How do you bind a surface that is greasy in one place and strongly charged right beside it? The target here, a bacterial cold-shock domain (CSD) protein, presented a sheet of exposed aromatic rings bordered by lysines and arginines. An antibody covering those rings also had to accommodate the charges, which are costly to pull out of water without a partner.

The target sequence: MVAGRVKWFSDVKGFGFIIVDGEPEDVFVHFRVIEMAGRKTLVNDQKVELEYERTEKGPFATKVIPLNKEE

The starting antibody Fv: VH: QVQLVQSGAEVKKPGASVKVSCKASGYTFTSKYMHWVRQAPGQGLEWMGRIYPSDGYTKYAPRLQDRVTMTRDTSTSTVYMELSSLRSEDTAVYYCASGNISLDYWGQGTTVTVSS VL: DVVMTQSPLSLPVTLGQPASISCKSSQSDPSEYDSLILNWFQQRPGQSPRRLIYQGSIRAPGVPDRFSGSGSGTDFTLKISRVEAEDVGVYYCLQNYQDLDLFGQGTRLEIK

Computed backbone of the complex, before any changes:
Amino acid sequence: MVAGRVKWFSDVKGFGFIIVDGEPEDVFVHFRVIEMAGRKTLVNDQKVELEYERTEKGPFATKVIPLNKEE
Amino acid sequence: QVQLVQSGAEVKKPGASVKVSCKASGYTFTSKYMHWVRQAPGQGLEWMGRIYPSDGYTKYAPRLQDRVTMTRDTSTSTVYMELSSLRSEDTAVYYCASGNISLDYWGQGTTVTVSS
Amino acid sequence: DVVMTQSPLSLPVTLGQPASISCKSSQSDPSEYDSLILNWFQQRPGQSPRRLIYQGSIRAPGVPDRFSGSGSGTDFTLKISRVEAEDVGVYYCLQNYQDLDLFGQGTRLEIK
Repeated sequence: MVAGRVKWFSDVKGFGFIIVDGEPEDVFVHFRVIEMAGRKTLVNDQKVELEYERTEKGPFATKVIPLNKEE
Repeated sequence: QVQLVQSGAEVKKPGASVKVSCKASGYTFTSKYMHWVRQAPGQGLEWMGRIYPSDGYTKYAPRLQDRVTMTRDTSTSTVYMELSSLRSEDTAVYYCASGNISLDYWGQGTTVTVSS
Repeated sequence: DVVMTQSPLSLPVTLGQPASISCKSSQSDPSEYDSLILNWFQQRPGQSPRRLIYQGSIRAPGVPDRFSGSGSGTDFTLKISRVEAEDVGVYYCLQNYQDLDLFGQGTRLEIK
């Protein structure tokens, strides 16, 4: 698990990107890998923990845990 | 080895309900969505909905929303799909499929025949 | 209402020749990233569907490299560089939009 911050997330399309320190490419996140209750979504600048893998299309999250909302 | 094993064929009369099961093995059951997809004879695939096994949260296709219910039993790694008020047009093969980004694994299919 | 439209619906091909299947989304808000949620499935006669391509272009394990996916925005393509007898079946695209999973209507590939 590494720390990340949501760059943006589209509720309509169910995907977005996460910024991870030390990773030069934004990490793709699909709503179905978000571990939260109910409808899965993220908000801009939200802190998360994630696991991700790299493909020829770039890095993509395999598991995302939203952290509690903070300042 | 991932397996999705579905319950056996069903023959039902119009107006009845059917409940199809899908037992998962070979992966962490609560880590992936389970989808249900059906296929009427000679027709294409129709997505019915999905369930997240960890908390039981569901999303259904609007066309079926008032007749379909999906549930799971985490102790047996099993998902259930129940379709009520059956009609002849519900005659189809019903598949479960497991996956998050894609539908990675598919069950063998369960034939449901609705006839008077 | 967004739909995924495949063309052609029926595709007879000579063994060893290429095949190309189109999938188009009717969404009004395409982006360069929409291929990342575009998937392709193969259903051989009498069998369950199987995953073929995910994230627009990544082959699932065990899928031969004669299969390739491409496209962006609303237009996506599945190509088979040299069709083999085992490729007979129906091919489906799938994309998530507005919290729904949307299948194309299928393309039946047959050897002529």

Residues are numbered sequentially along each chain. All structures and binding effects described here were computed, and none has been tested at the bench.

In the starting model, light-chain Y33 lay against target W8, F15 and F17, while heavy-chain I101 met target H30 and F60. Light-chain D34, D99 and D101 formed salt bridges with target K13, R39 and R32, respectively, and heavy-chain CDR-H2 ran along the target loop from G38 to K40. Each design was built on, and compared with, the best one so far, the incumbent.

Light-chain D34A, in CDR-L1, gave a poorer predicted binder. The aspartate had paired with target K13, whereas alanine made no lasting contact, and nearby light-chain L36 and I37 lost touch with target K57 and F15, respectively. Removing a charge partner from K13 was the likely cost.

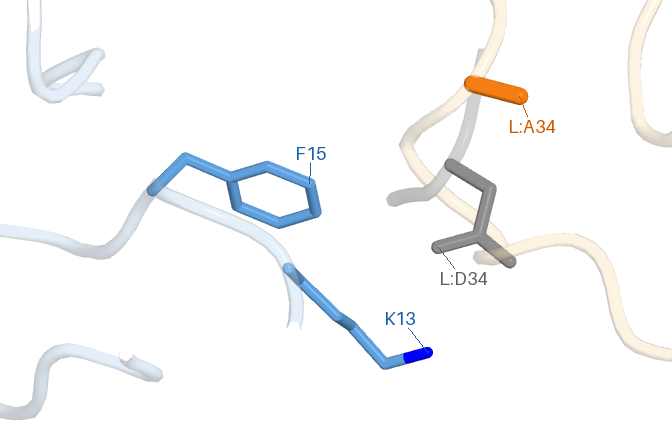
Light-chain D34A near target K13 and F15, with the old side chain gray, the new one orange and target residues blue. Dashes in these pictures mark polar contacts in a single prediction; the text counts only contacts that most of the models share.

With heavy-chain Y33W + Y57F + light-chain L36I, predicted affinity decreased sharply. The original side chains had rested on three different patches: Y33 on target R32, Y57 on target G38 and R39, and L36 on target F28 and K57. Although each substitution looked conservative, the variant could not be placed reliably on the target, so its contacts offered no explanation.

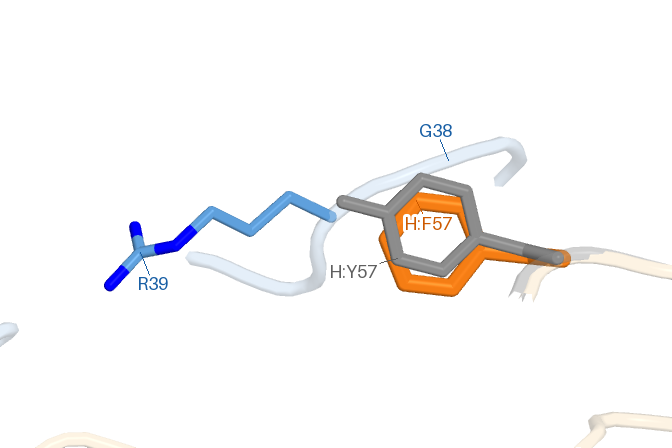
Heavy-chain Y57F, overlaid on the earlier design's pose, beside target G38 and R39.

Light-chain N96E + Y97S, both in CDR-L3, came out ahead in the prediction and became the incumbent. N96 had only grazed the target, but glutamate lay against target R32 and formed a salt bridge with it. Serine kept the contact that tyrosine had made with target K13. The new charge pair was a plausible source of the gain, though the two substitutions were not separated.

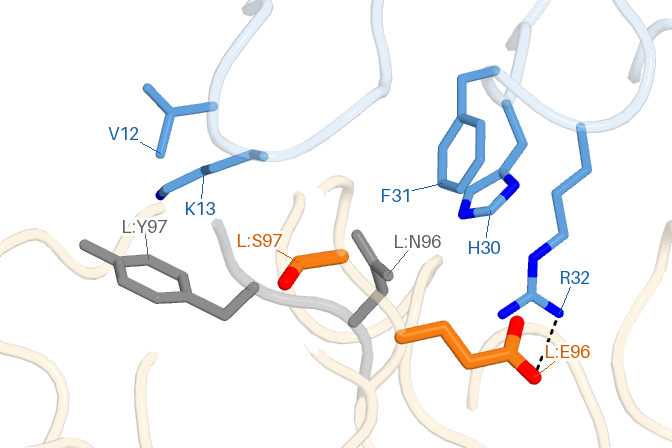
Light-chain N96E + Y97S with target V12, K13, H30, F31 and R32.

Heavy-chain Y33E + light-chain D34W + Y54V was expected to hurt badly. The glutamate gained a salt bridge to target R32 but gave up the tyrosine's contacts with target F31 and K40. Tryptophan leaned on target K13 and F15 without replacing the aspartate's charge, and framework position 54 had no persistent contact either way. One new charge pair apparently could not offset the other changes.

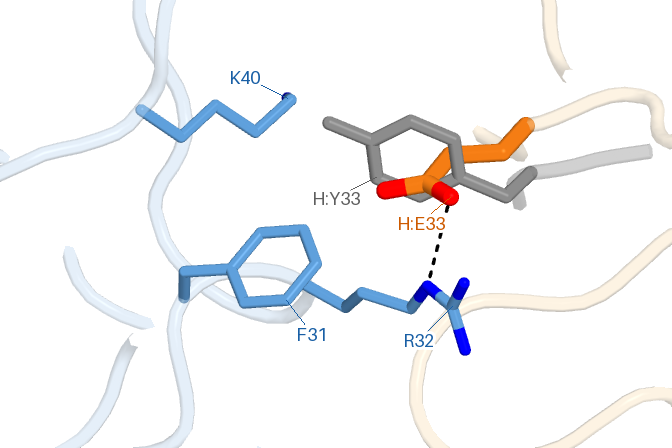
Heavy-chain Y33E with target F31, R32 and K40.

Light-chain E96P left predicted affinity about the same, and the incumbent stayed. Proline surrendered the salt bridge but sat against target H30 and R32, while the backbone of heavy-chain N100 regained a hydrogen bond to R32. This suggested that a compact nonpolar residue could serve about as well here as a charged one.

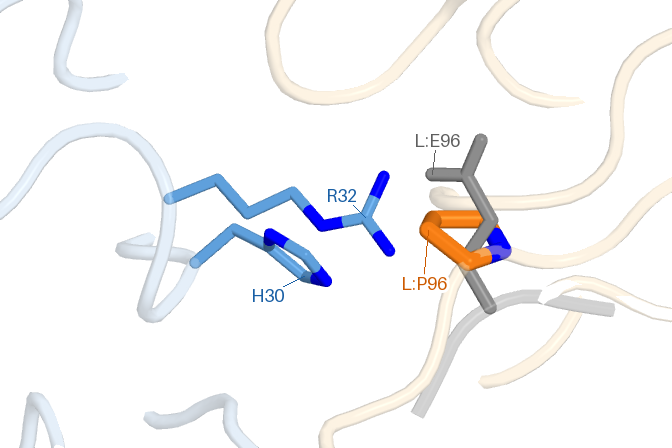
Light-chain E96P beside target H30 and R32.

The predicted effect of heavy-chain Y52F, in CDR-H2, was positive, and the substitution was carried forward. Both rings rested on target K40, differing only by a hydroxyl. Elsewhere, heavy-chain R50 no longer sat close to the like-charged target R32, although heavy-chain N100 lost contacts with that arginine. Reduced repulsion, or one less polar group to strip of water, may have accounted for the gain.

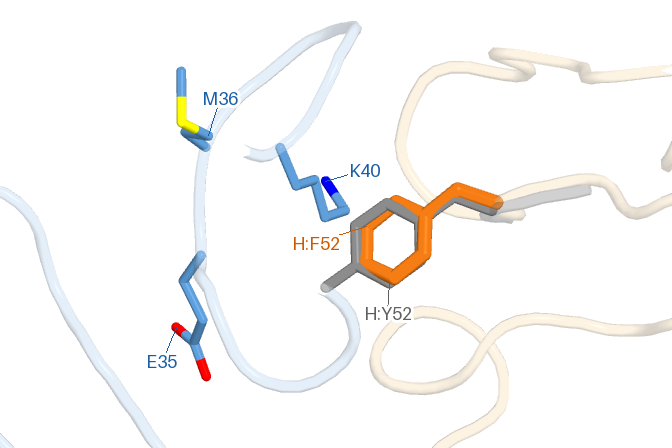
Heavy-chain Y52F with target E35, M36 and K40.

Heavy-chain F52K + light-chain D99E came out behind in the prediction. Lysine stayed against target K40 and added a salt bridge to target E35, while the longer acid kept its pairing with target R39. However, heavy-chain Y33 lost its contacts with target F31 and K40, and heavy-chain R50 again approached target R32. Those shifts may have outweighed the added bridge.

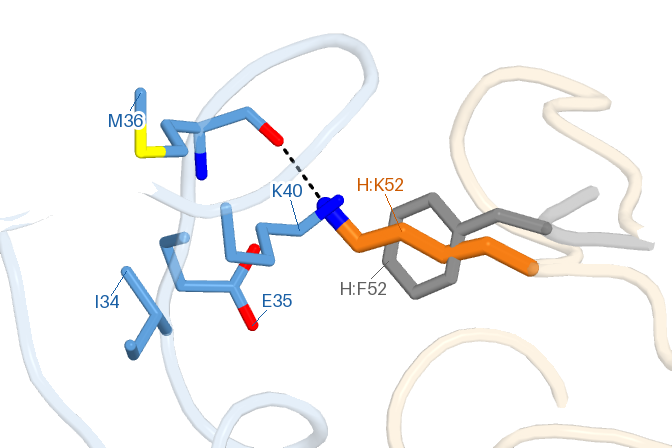
Heavy-chain F52K with target I34, E35, M36 and K40.

Predicted affinity decreased with heavy-chain F52E + light-chain L36R + D99E. E52 paired with target K40, and E99 still paired with target R39. Arginine at position 36 kept leucine's contact with target F28 but lost the one with target K57, a lysine it would tend to repel. Heavy-chain Y33 again let go of target F31 and K40, leaving several possible causes.

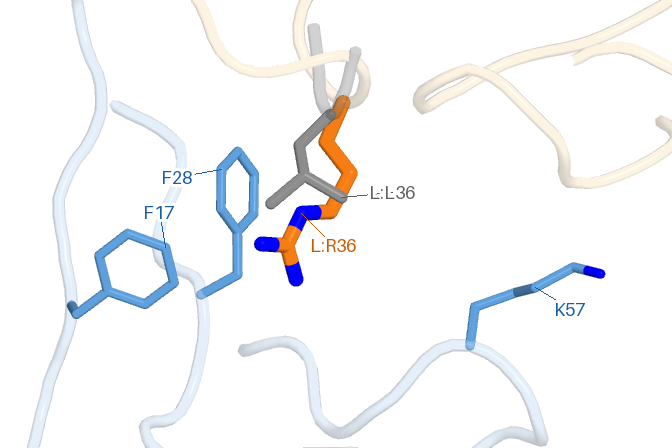
Light-chain L36R with target F17, F28 and K57.

Heavy-chain R50S + N100D + light-chain Q98E was a poorer predicted binder. Serine lost the arginine's contact with target F31, and position 100 remained marginal. Q98 had hydrogen-bonded to the target backbone at D11, V12 and K40, and of these bonds glutamate kept only the last. Glutamine's amide can donate hydrogen bonds where a carboxylate cannot, which may explain part of the loss.

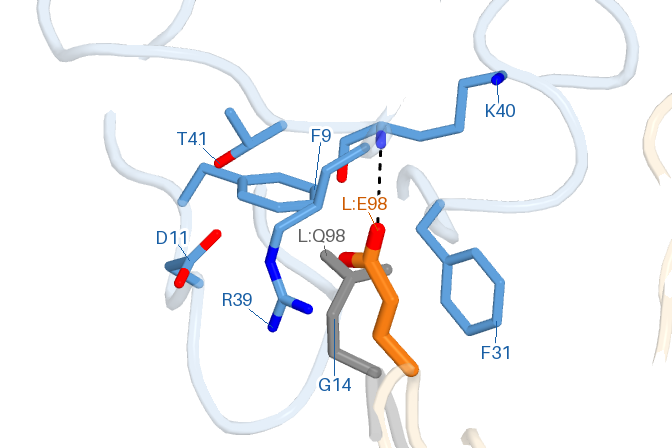
Light-chain Q98E among target residues including D11, F31, R39 and K40.

For heavy-chain R50I + light-chain Y33W, the predicted effect was strongly negative. Isoleucine left target F31 and only brushed target R32. Tryptophan covered the same target rings as tyrosine had, W8, F15 and F17, so its extra bulk reached nothing new. The missing F31 contact was a reasonable suspect, but a poorer fit of the larger ring could not be excluded.

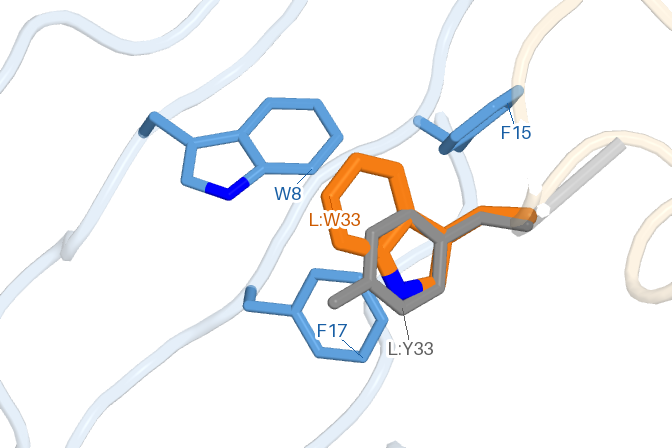
Light-chain Y33W against target W8, F15 and F17.

Heavy-chain R50K + light-chain D34G fell far behind in the prediction. Lysine preserved the positive charge but scarcely reached target F31, perhaps because it lacks arginine's length and flat guanidinium group. Glycine removed the salt bridge to target K13, and the backbone of light-chain D29 lost its hydrogen bond to that lysine too. Either substitution could have been costly.

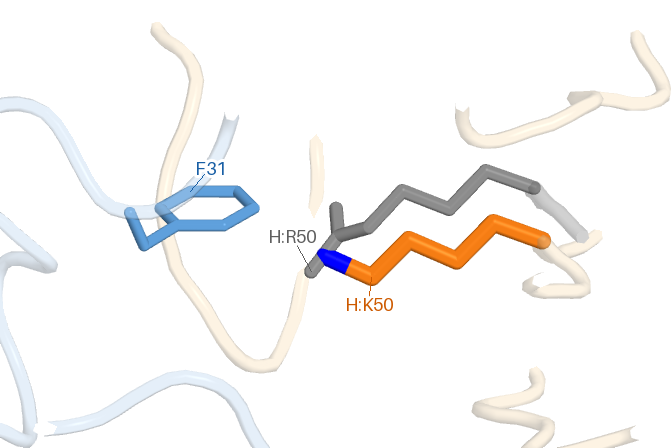
Heavy-chain R50K beside target F31.

Heavy-chain F52Y + light-chain E96N, which restored two starting residues, was expected to hurt. Tyrosine still lay on target K40, but asparagine touched target R32 without balancing its charge, and heavy-chain R50 moved close to R32 again. The result agreed with the earlier gains at these positions without showing how much each contributed.

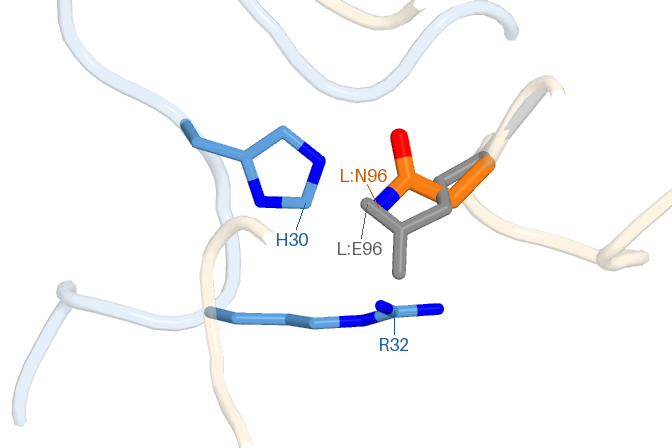
Light-chain E96N with target H30 and R32.

Heavy-chain F52K on its own decreased predicted affinity. Lysine touched target K40, as phenylalanine had, but formed no bridge to target E35 in this model. Heavy-chain Y33 lost target F31 and K40, and the close approach of heavy-chain R50 to target R32 returned. In this background, the ring seemed to support a better arrangement of its neighbors.

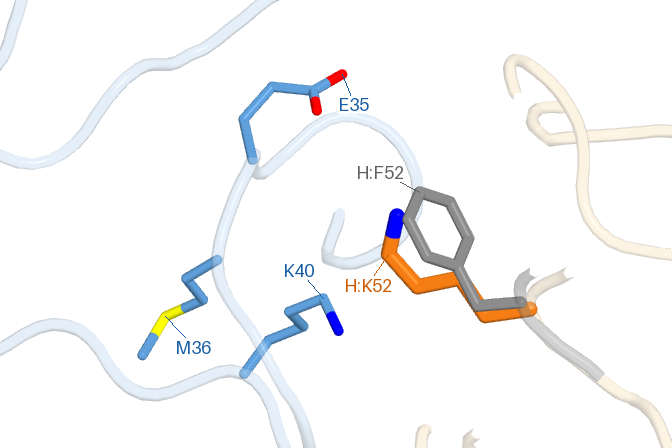
Heavy-chain F52K with target E35, M36 and K40.

Heavy-chain D55L, in CDR-H2, made a much poorer predicted binder. Aspartate had hydrogen-bonded to the backbone of target G38, whereas leucine merely skimmed target M36, A37 and K40. An exposed loop backbone offers polar groups that a hydrocarbon cannot satisfy, and losing a negative charge near K40 probably added to the cost.

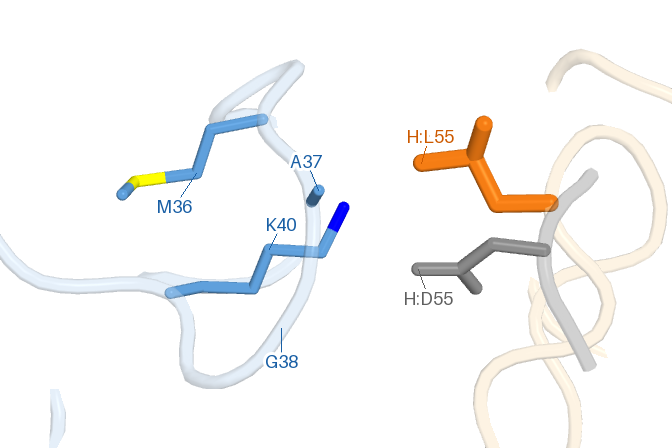
Heavy-chain D55L with target M36, A37, G38 and K40.

Light-chain D99E alone was essentially neutral in the prediction and was not adopted. Both acids formed a salt bridge with target R39, and no other contact changed. The long, flexible arginine presumably accommodated the extra methylene group.

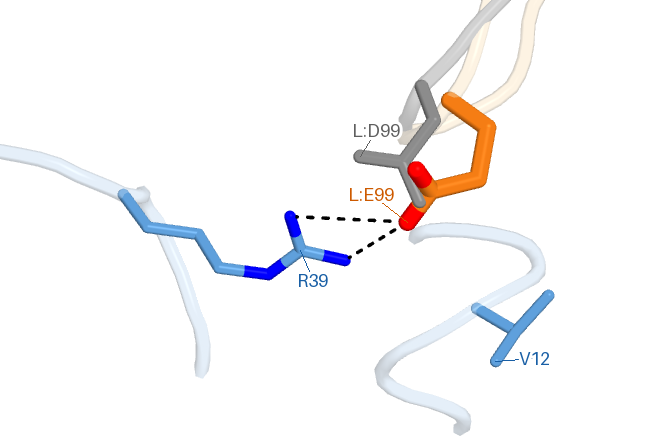
Light-chain D99E with target V12 and R39.

With heavy-chain F52K + light-chain E96P + D99E, predicted affinity increased, giving a new incumbent. Lysine retained the contact with target K40, bridged to target E35 and hydrogen-bonded to the backbone of target R32. Heavy-chain S54 also bonded to E35, though heavy-chain D55 lost its bond to target G38. Proline exchanged the R32 salt bridge for contact with target H30, and E99 held target R39.

None of these substitutions had helped alone, and F52K + D99E had lost to the same incumbent. Adding proline therefore made the difference in this combination, possibly by letting the target's R32 region settle where the lysine could reach its backbone.

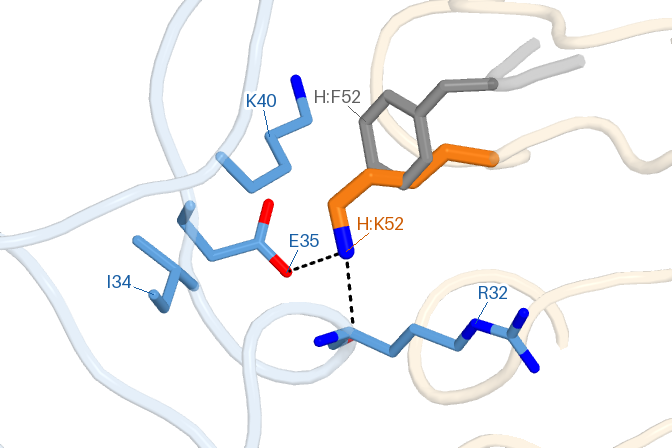
Heavy-chain F52K with target R32, I34, E35 and K40.

Heavy-chain D104Y + light-chain S31D had a large negative predicted effect. In CDR-L1, a hydrogen bond to target K13 became a salt bridge, although light-chain D34 already supplied that lysine with one. Position 104 had no stable target contact before or after, yet heavy-chain K52 and S54 lost their new hydrogen bonds. An indirect disturbance through CDR-H3 was possible, but the contacts did not clearly explain so large a drop.

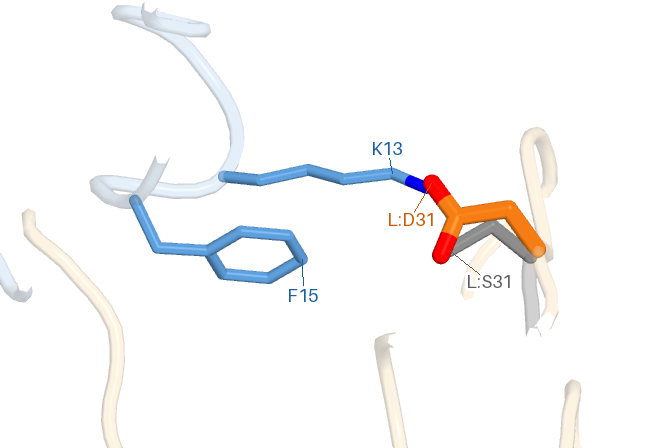
Light-chain S31D with target K13 and F15.

Heavy-chain Y33Q + D55E + light-chain P96N came out far behind in the prediction. Glutamine still touched target R32, E55 kept the aspartate's bridge to target K40 while bonding to the target backbone at G38, and asparagine hydrogen-bonded to target H30. Those contacts looked reasonable, but the hydrogen bonds from heavy-chain K52 and S54 disappeared. Removing the proline or the aromatic ring may have undone the arrangement supporting them.

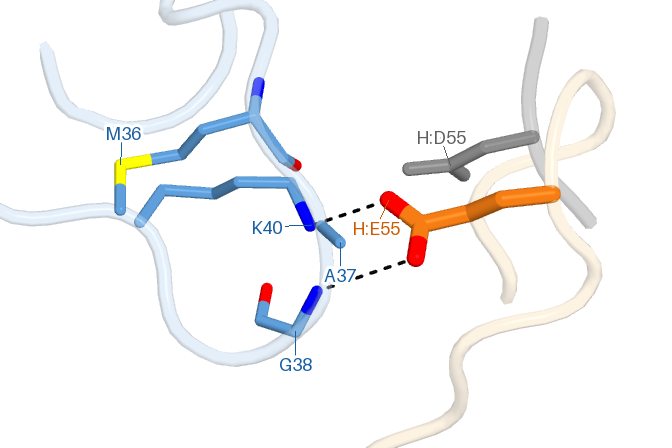
Heavy-chain D55E with target M36, A37, G38 and K40.

The best design overall carried heavy-chain Y52K + light-chain N96P + Y97S + D99E relative to the start. It was a far better predicted binder than the starting antibody, with a confidently modeled interface.

Its sequence: VH: QVQLVQSGAEVKKPGASVKVSCKASGYTFTSKYMHWVRQAPGQGLEWMGRIKPSDGYTKYAPRLQDRVTMTRDTSTSTVYMELSSLRSEDTAVYYCASGNISLDYWGQGTTVTVSS VL: DVVMTQSPLSLPVTLGQPASISCKSSQSDPSEYDSLILNWFQQRPGQSPRRLIYQGSIRAPGVPDRFSGSGSGTDFTLKISRVEAEDVGVYYCLQPSQELDLFGQGTRLEIK

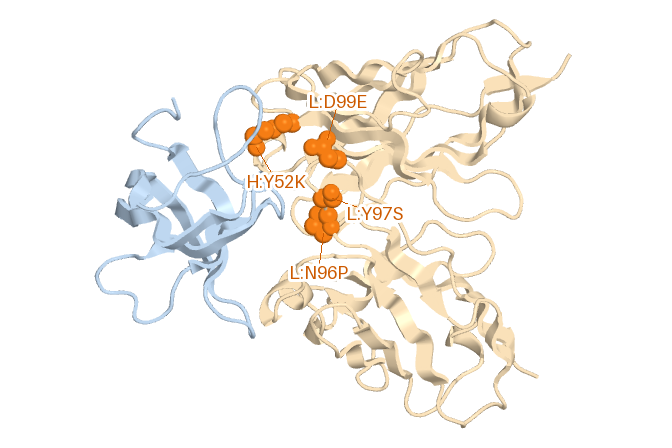
The final complex, with the target pale blue, the antibody pale orange and side chains that differ from the start as orange spheres.

Taken together, the predictions favored nonpolar cover for the target's aromatic face and well-placed partners for its charges. Light-chain Y33, L36 and I37 and heavy-chain I101 supplied the cover. Acids at light-chain 34, 99 and 101 and heavy-chain 55 met target K13, R39, R32 and K40, respectively, with either aspartate or glutamate serving at 99. The best design also retained heavy-chain Y33 against target R32, heavy-chain R50 against target F31, and light-chain Q98 against the target backbone, though these were only ever changed alongside other residues.

At heavy-chain 52, the predictions favored phenylalanine when light-chain 96 was glutamate, and lysine did better only in the combination containing proline at 96. They argued against replacing the acids at light-chain 34 or heavy-chain 55 with nonpolar residues, and every design that replaced heavy-chain Y33 or R50 fell behind. Extra salt bridges were no guarantee of better predicted binding on this charged surface, so avoid adding one without checking which neighboring contacts it displaces.